TonB minibinder: stepwise mutation notes

The target is the energy transducer TonB from Xanthomonas.

Target sequence: PPPAPPAPPLPEDAAPGAPGSAAPSKAPVAGGDRPVPIEGQMRPPRYPSAALRRGDAGDVVVRVDVDATGNPGGVTLVQRSGSRDLDRAAMEAVRHWRFHPAQRNGQPVAGSTDIPFEFKPAQ

Starting minibinder sequence: DDEEEELINQMRFYLRMILILLKEMIRSRRNGGPNSESYREEFLRVLRSYREVYEELKRLERQ

Predicted complex (target, then binder):
């Protein structure tokens, strides 16, 4: 069961990013420097009218390939919702997003990230 | 009401993104990654957007 959503966190652990780290020798783990969507261009998908009328609901997970400049390229479904309209809406939304690119050794590189979407009618 | 559904969907989206950005910020900071400050800035912006949508939903529920 999913945990209840927490209250919005306070950013106290987000202490200032003072430059104090040496070049870390972290393993090139895929999860360490993933692309991150930029809030001002991160529009949520619109609930399609036909899907809403049918009562379609579900979760979609979309994998977005992001190039070294932060532009989305390939978009693939990792998890389908069971509704083509919902899946399509999620894929279309991310094509308009911009990202901070993945980083490796302080250099921007191509990478990918999985973006989850939840479609659930309010009533 | 379609307006309430849209706001609720926006809140769900932002809340999920808040959690993702927080996780990535912490991981990047722990690893000394250069994106830690970018994650922090986007996290704070999304948090602000979440609060704005939450207040709008509360306003609609009072109407």
């Amino acid at each position: 069961p999913p945990p209840a959503p927490p209250a919005p966190p306070l950013p106290e652990d987000a202490a200032p990013g003072a430059p104090g780290s040496a070049a870390p020798s972290k393993a090139p783990v895929a999860g360490g420097d993933r692309p991150v969507p930029i809030e001002g261009q991160m529009r949520p998908p619109r609930y399609p009218s036909a899907a809403l009328r049918r009562g379609d609901a579900g979760d979609v997970v979309v994998r977005v390939d992001v190039d070294a400049t932060g532009n989305p390229g390939g978009v693939t479904l990792v998890q389908r919702s069971g509704s083509r309209d919902l899946d399509r809406a999620a894929m279309e939304a991310v094509r308009h997003w911009r990202f901070h690119p993945a980083q490796r050794n302080g250099q921007p590189v191509a990478g990918s990230t999985d973006i989850p979407f939840e479609f659930k009618p309010a009533q | 009401d379609d307006e309430e559904e849209e706001l609720i969907n926006q809140m769900r989206f932002y809340l999920r993104m808040i959690l993702i950005l927080l996780k990535e910020m912490i991981r990047s900071r722990r690893n000394g990654g250069p994106n830690s400050e970018s994650y922090r800035e986007e996290f704070l912006r999304v948090l602000r957007s979440y609060r704005e949508v939450y207040e709008e939903l509360k306003r609609l529920e009072r109407q």

All structures here are predicted, and every statement about binding rests on interface scores computed from them, not on measurement.

Step 1. The mutations are p.Glu6Gln/p.Asn9His/p.Arg27Glu, all on the binder's helix 1. Glu6 has no steady contact with the target, Asn9 only grazes target Tyr47, Glu118 and Lys120, and Arg27 sits close to target Arg34, which carries the same charge. The triple mutant is predicted to bind more tightly than the starting design and becomes the working design. Gln6 now packs against target Arg46 and Tyr47, and its side chain hydrogen-bonds to the backbone of Tyr47. His9 hydrogen-bonds to the backbone of Pro45 and packs against Tyr47 and Phe119. Glu27 makes no steady contact, but the like charge near Arg34 is gone. Nearby, binder Glu5 gains Leu52 and Tyr14 gains Pro44. The new contacts and the relieved repulsion probably both contribute, though their shares cannot be separated.

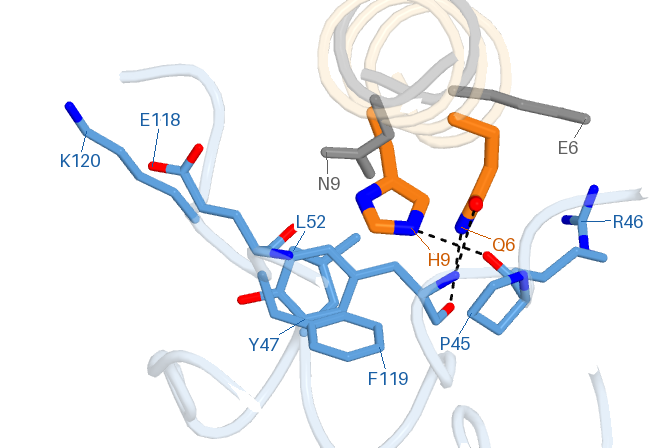
Close-up of p.Asn9His and p.Glu6Gln, with old side chains in gray, new ones in orange, and target residues including Pro45, Arg46, Tyr47 and Phe119 in blue. In every panel, a dashed line is a polar contact in that particular model; some don't hold up in repeat predictions, and the text doesn't count them.

Step 2. The mutations are p.Asn31Ala/p.Asn35Leu. Asn31, near the end of helix 1, touches nothing steadily, while Asn35, in the loop between the helices, uses its side chain to hydrogen-bond to the backbone of target Arg34. The pair is expected to hurt binding, and the working design stays unchanged. The variant's placement on the target is not predicted reliably, so its new contacts cannot be described. A likely reason is that leucine's side chain cannot form the hydrogen bond that asparagine makes.

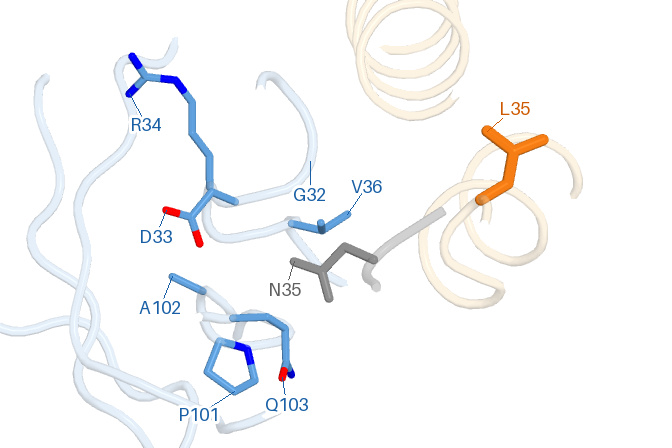
Close-up of p.Asn35Leu, with the variant laid onto the earlier design's pose and target residues including Arg34, Val36, Pro101 and Gln103 drawn.

Step 3. The mutations are p.Glu5Asp/p.Glu42Trp. On helix 1, Glu5 packs against target Leu52, Pro121 and Ala122 and hydrogen-bonds to the backbone of Ala122. On helix 2, Glu42 packs against Val36, Ile38 and His100, with hydrogen bonds to the backbone of Glu39 and to His100. By the score the double mutant is far inferior to the working design, which is kept. No dependable pose emerges for it. Tryptophan has no carboxylate to replace the one at position 42, which probably matters, but the shortened side chain at position 5 may share the blame.

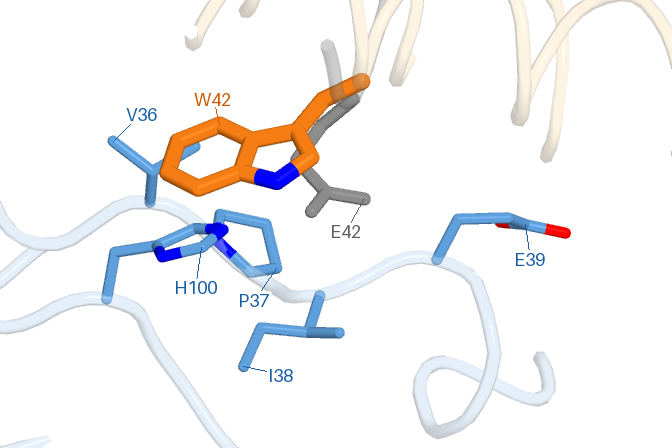
Close-up of p.Glu42Trp, with the variant laid onto the earlier design's pose and target residues Val36, Pro37, Ile38, Glu39 and His100 drawn.

Step 4. The mutations are p.Asp2Glu/p.Pro34Ala. Asp2, at the start of helix 1, only brushes target Ser49 and Leu52; Pro34, in the loop, packs against Gln103. The change is computed to be neutral, and neither mutation is carried forward. Glu2 forms a salt bridge with target Arg46 and a hydrogen bond with Ser49, and also packs against Ser49. Ala34 has only a marginal contact with Asp33. The gain at one end and the loss at the other may cancel.

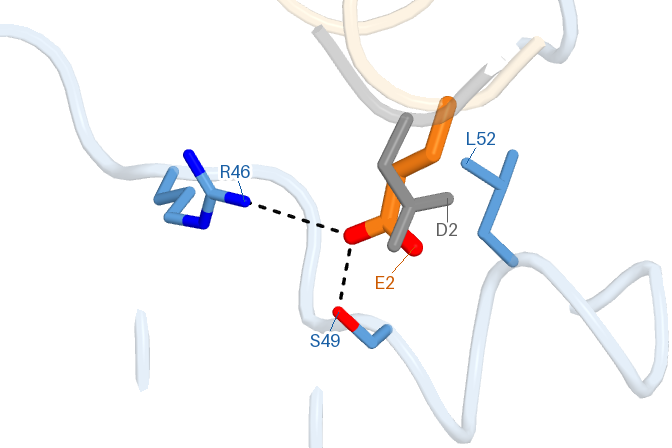
Close-up of p.Asp2Glu, with the old binder laid onto the new pose and target residues Arg46, Ser49 and Leu52 drawn.

Step 5. The mutations are p.Ile8Val/p.Tyr39Gln/p.Val46Lys. Ile8 on helix 1 packs against target Ala122. On helix 2, Tyr39 packs against Val36 and hydrogen-bonds to the backbone of Arg34, and Val46 packs against Glu39. The triple mutant is predicted to bind much more weakly, so the working design stands. Its pose is too uncertain to list contacts. Glutamine lacks the aromatic ring that tyrosine lays against Val36, a plausible part of the loss, although the three changes are not separated.

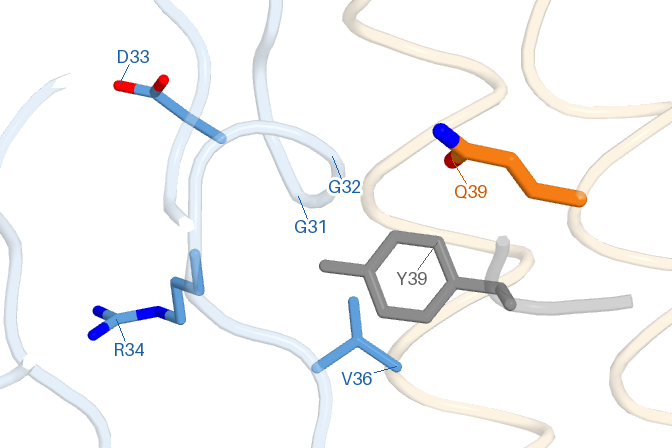
Close-up of p.Tyr39Gln, with the variant laid onto the earlier design's pose and target residues including Asp33, Arg34 and Val36 drawn.

Step 6. The mutations are p.Ile8Val/p.Phe13Trp, both on helix 1. Ile8 again packs against target Ala122, and Phe13 packs against Met42, Pro44, Trp97 and Phe117. Together they are computed to be unfavorable, and the working design is retained. Yet Val8 keeps Ala122, and Trp13 keeps all of phenylalanine's partners and adds Pro45. The binder shifts on the target, and Arg12 gains a hydrogen bond to the backbone of Pro121. These contacts do not explain the loss.

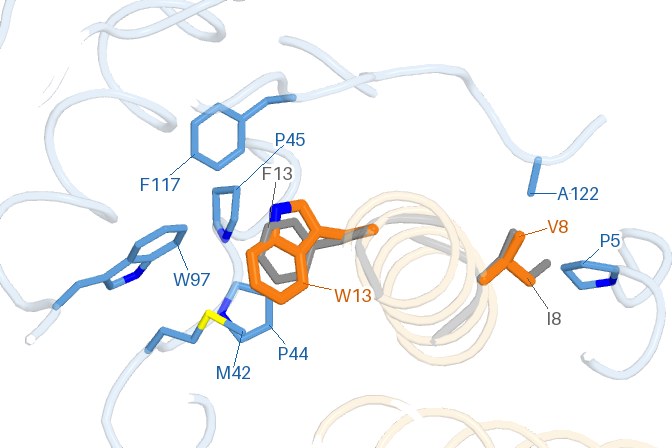
Close-up of p.Phe13Trp and p.Ile8Val, with the old binder laid onto the new pose and target residues including Met42, Pro44, Trp97, Phe117 and Ala122 drawn.

Step 7. The mutations are p.Ile20Phe/p.Asn31Ala on helix 1. Ile20 packs against target Pro116, and Asn31 has no steady contact. The pair is superior by the score, by a large margin, and both mutations enter the working design. Phe20 reaches Pro37, Ile115 and Pro116, while Ala31 still touches nothing steadily. Elsewhere, binder Phe13 gains Pro45, Leu21 gains Pro37, and Tyr39 gains a hydrogen bond to the backbone of Pro35. The larger aromatic side chain probably covers more of this nonpolar surface, though no variant tests it without p.Asn31Ala.

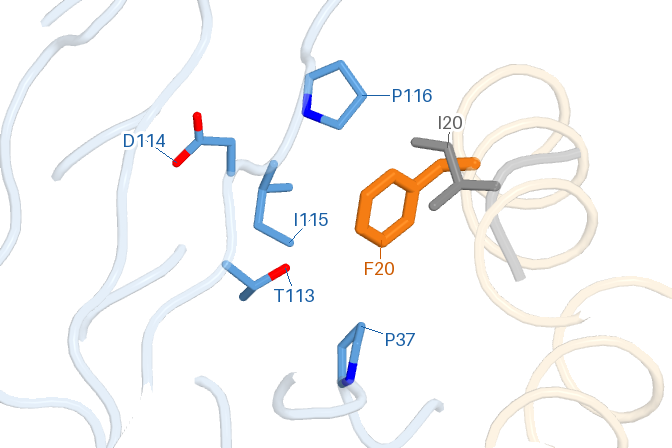
Close-up of p.Ile20Phe, with target residues Pro37, Thr113, Asp114, Ile115 and Pro116 drawn.

Step 8. The mutations are p.His9Tyr/p.Phe20Lys. His9 hydrogen-bonds to the backbone of target Pro45 and packs against Tyr47 and Phe119; Phe20 packs against Pro37, Ile115 and Pro116. This combination is expected to hurt severely, and the working design does not change. The prediction does not settle on a trustworthy pose. A charged lysine is probably a poor replacement for an aromatic ring among these nonpolar residues, while the effect of Tyr9 remains unresolved.

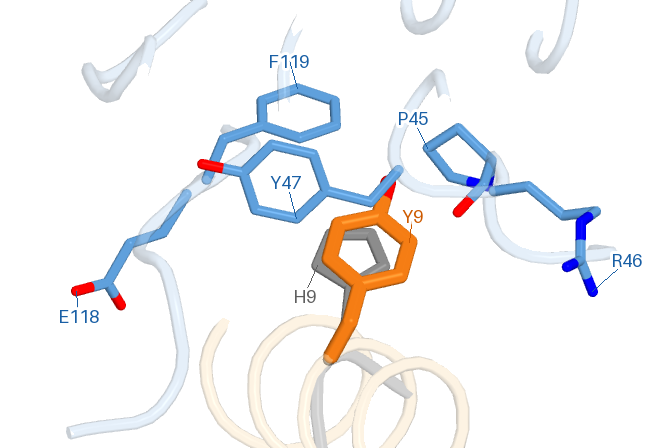
Close-up of p.His9Tyr, with the variant laid onto the earlier design's pose and target residues Pro45, Arg46, Tyr47, Glu118 and Phe119 drawn.

Step 9. The mutations are p.Glu24Tyr/p.Ser28His/p.Ser36Asn. Glu24 on helix 1 makes slight contact with target Arg34, Ser28 on the same helix hydrogen-bonds to Asp33, and Ser36 at the start of helix 2 grazes Asp33. The triple mutant is computed to be strongly unfavorable, and none of it is kept. Tyr24 does gain packing against Arg34 and a hydrogen bond to its backbone, and His28 packs against Gly32, but Asn36 has no steady contact. The binder also shifts: Arg16 loses Pro116, Leu21 loses Pro37, and Asn35 loses its hydrogen bond to the backbone of Arg34. The bulkier side chains at 24 and 28 may cause that shift, at a cost greater than their local gains.

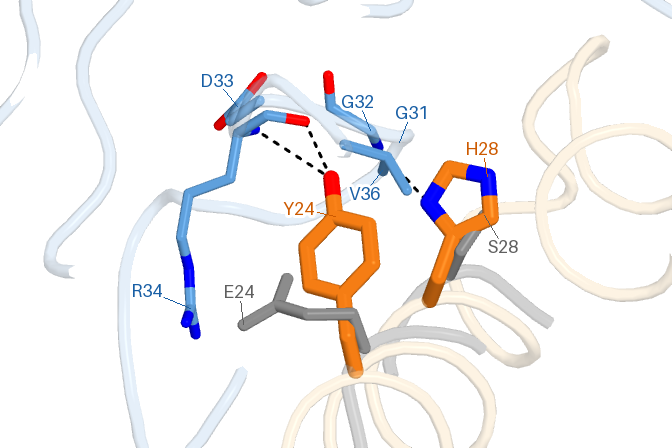
Close-up of p.Glu24Tyr and p.Ser28His, with the old binder laid onto the new pose and target residues including Gly32, Asp33 and Arg34 drawn.

Step 10. The mutations are p.Gln6His/p.Phe20Ile. Gln6 packs against target Arg46 and Tyr47 and hydrogen-bonds to the backbone of Tyr47; Phe20 packs against Pro37, Ile115 and Pro116. The double mutant is predicted to bind far more weakly, leaving the working design in place. His6 has no steady contact, and Ile20 keeps only Pro116. As the pose moves, Glu5 loses Pro121, His9 loses Tyr47 and Phe13 loses Pro45, while Asn35 gains a hydrogen bond to Gln103. The smaller isoleucine probably covers too little of the surface, with the loss at position 6 a possible second cause.

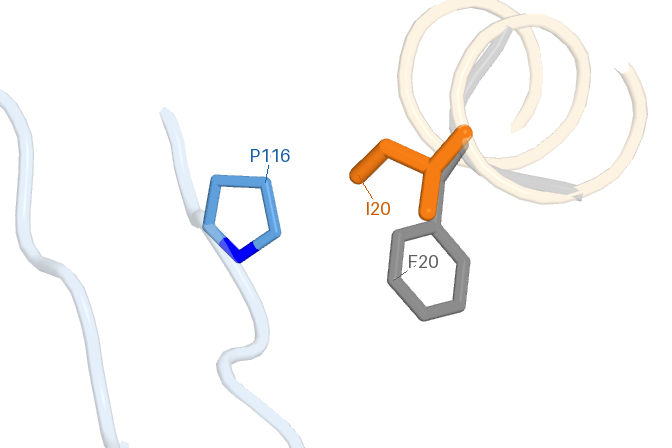
Close-up of p.Phe20Ile, with the old binder laid onto the new pose and target residue Pro116 drawn.

Step 11. The mutations are p.Ser28Ala/p.Glu55Arg/p.Leu57Trp. Ser28 hydrogen-bonds to target Asp33, whereas Glu55 and Leu57, late in helix 2, have no steady contact. The score hardly moves, so the set is computed to be neutral and is not carried forward. Ala28 loses the hydrogen bond, Arg55 still touches nothing steadily, and Trp57 packs against target Ala4 and Pro5 as the pose shifts. The new packing may offset the lost hydrogen bond.

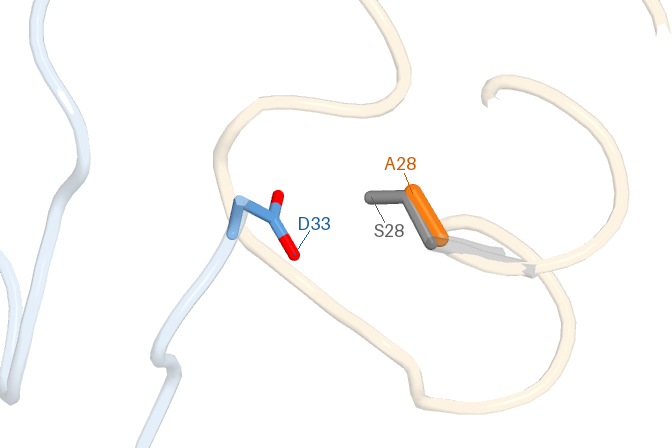
Close-up of p.Ser28Ala, with the old binder laid onto the new pose and target residue Asp33 drawn.

Step 12. The mutations are p.Phe13Leu/p.Pro34Val/p.Tyr39Arg. Phe13 packs against target Met42, Pro44, Pro45, Trp97 and Phe117. Pro34 packs against Gln103, and Tyr39 packs against Val36 with hydrogen bonds to the backbone of Arg34 and Pro35. By the score this variant is far inferior, and the working design remains. Its contacts cannot be read with confidence. Two aromatic rings are lost at once, which likely weakens the packing, but the data do not divide the damage among the three positions.

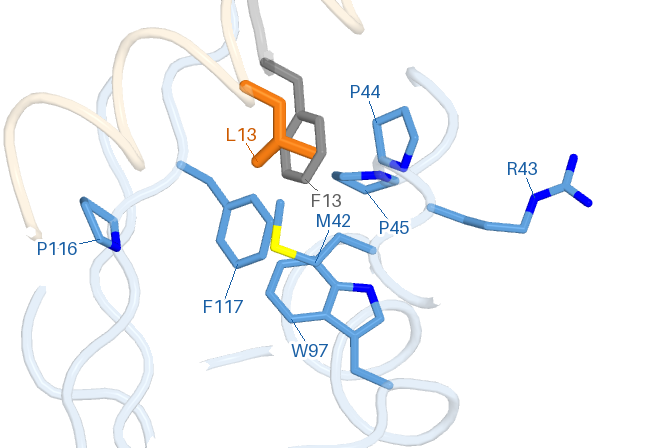
Close-up of p.Phe13Leu, with target residues including Met42, Pro44, Pro45, Trp97 and Phe117 drawn.

Step 13. The mutations are p.Leu21Val/p.Glu24Lys on helix 1. Leu21 packs against target Pro37, and Glu24 lies at the edge of Arg34. The pair is expected to hurt badly, so the working design is unchanged. Val21 no longer holds Pro37, and Lys24 brings a positive charge close to the positive Arg34. That repulsion is a likely contributor, alongside the lost packing at position 21.

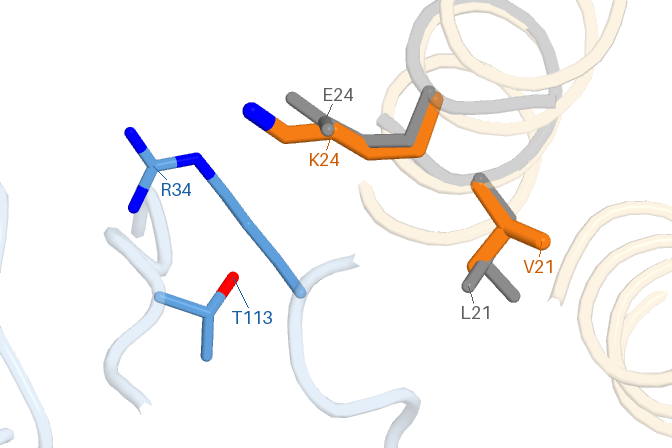
Close-up of p.Glu24Lys and p.Leu21Val, with the old binder laid onto the new pose and target residues Arg34 and Thr113 drawn.

Step 14. The mutations are p.Asp1Glu/p.Ser49Gly. Asp1, at the flexible start of the binder, has no steady contact, while Ser49 on helix 2 hydrogen-bonds to target Glu39. Binding is predicted to be much weaker, and neither mutation is kept. Glu1 still makes no steady contact, and Gly49, with no side chain to offer, loses the hydrogen bond. Binder Glu27 gains a salt bridge with Arg34, which does not rescue the score. The lost hydrogen bond probably counts, but it seems a small change for so large a drop.

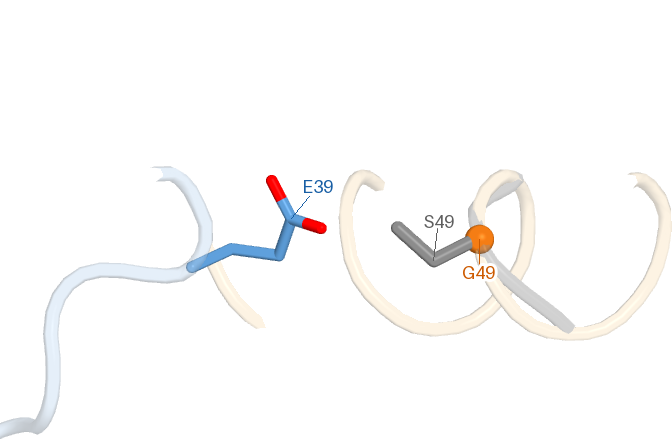
Close-up of p.Ser49Gly, with target residue Glu39 drawn.

Step 15. The mutations are p.Tyr14Phe/p.Met17His on helix 1. Tyr14 packs against target Pro44, and Met17 packs against Met42. The double mutant is inferior by the score, and the working design carries on without it. Locally, the contacts grow: Phe14 touches Met42 and Pro44, and His17 touches Pro37 and Met42. Further away, Glu5 loses Pro121, Leu21 loses Pro37, and Tyr39 loses its hydrogen bond to the backbone of Pro35. Histidine is more polar than methionine and may suit this nonpolar patch less well.

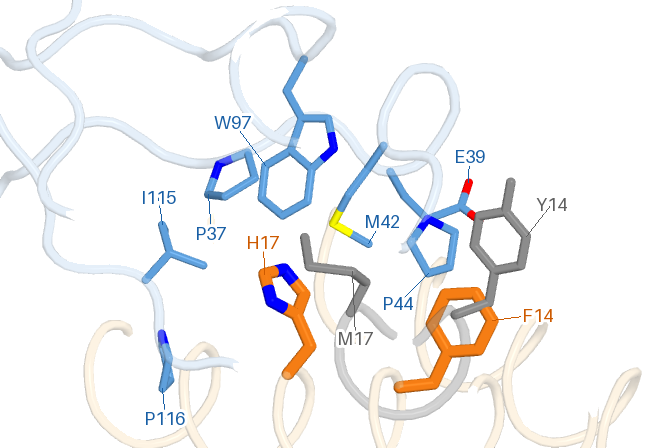
Close-up of p.Met17His and p.Tyr14Phe, with target residues including Pro37, Met42, Pro44 and Pro116 drawn.

Step 16. The mutations are p.Asp2Glu/p.Arg16Val on helix 1. Asp2 has no steady contact in the working design, and Arg16 packs against target Pro116. Together they are computed to be favorable, and both are carried forward. Glu2 forms a salt bridge with Arg46 and a hydrogen bond with Ser49, while Val16 keeps Pro116. Arg12 gains packing against Glu118 but loses its hydrogen bond to the backbone of Lys120, and Glu5 loses Pro121. The new salt bridge is a likely contributor, though p.Asp2Glu was neutral beside p.Pro34Ala in step 4, and p.Arg16Val is never tested alone.

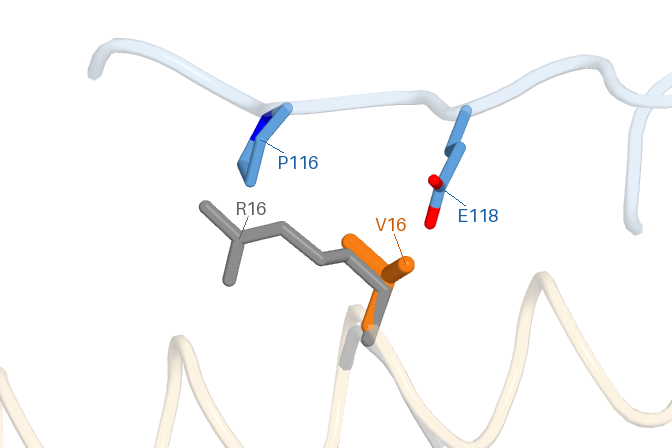
Close-up of p.Arg16Val, with target residues Pro116 and Glu118 drawn.

The working design after step 16 is the best overall, and it is predicted to bind far more tightly than the starting design. It carries p.Asp2Glu/p.Glu6Gln/p.Asn9His/p.Arg16Val/p.Ile20Phe/p.Arg27Glu/p.Asn31Ala.

Final minibinder sequence: DEEEEQLIHQMRFYLVMILFLLKEMIESRRAGGPNSESYREEFLRVLRSYREVYEELKRLERQ

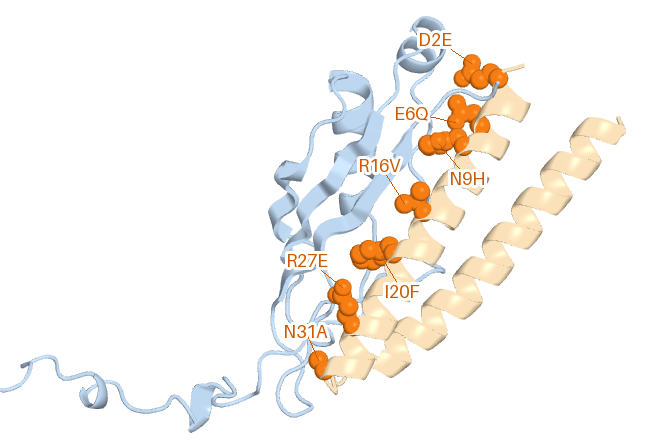
The whole final complex, with the target in pale blue, the binder in pale orange, and side chains that differ from the start as orange spheres.

What this target wants from a binder

The predictions favor a nonpolar stripe along helix 1. Phe13 covers target Met42, Pro44, Pro45, Trp97 and Phe117, and the sets that replace it with tryptophan or leucine both score worse. Phe20 covers Pro37, Ile115 and Pro116; isoleucine and lysine there both appear in much weaker variants. Met17, Leu21 and Val16 extend the stripe, and the predictions give no support for histidine at 17 or valine at 21.

Around it, polar side chains should match what they face. Near target Arg34, an acidic residue at position 24 is favored, and lysine or tyrosine there comes with large losses. Gln6 and His9 serve the stretch from Pro45 to Tyr47, and Glu2 can pair with Arg46. In the loop and helix 2, Asn35, Tyr39, Glu42 and Ser49 supply hydrogen bonds to the region from Arg34 to Glu39 and to His100, and every set that replaces one of them scores worse.

Some positions look more forgiving: p.Pro34Ala and p.Ser28Ala each occur in a neutral set. The things to avoid are positive charge near Arg34, charge in the nonpolar stripe, and the loss of hydrogen-bonding side chains on helix 2. Added contacts alone are no guarantee, as steps 6, 9 and 15 show. Since every step combines mutations, these are leads for single-mutation tests, not settled rules.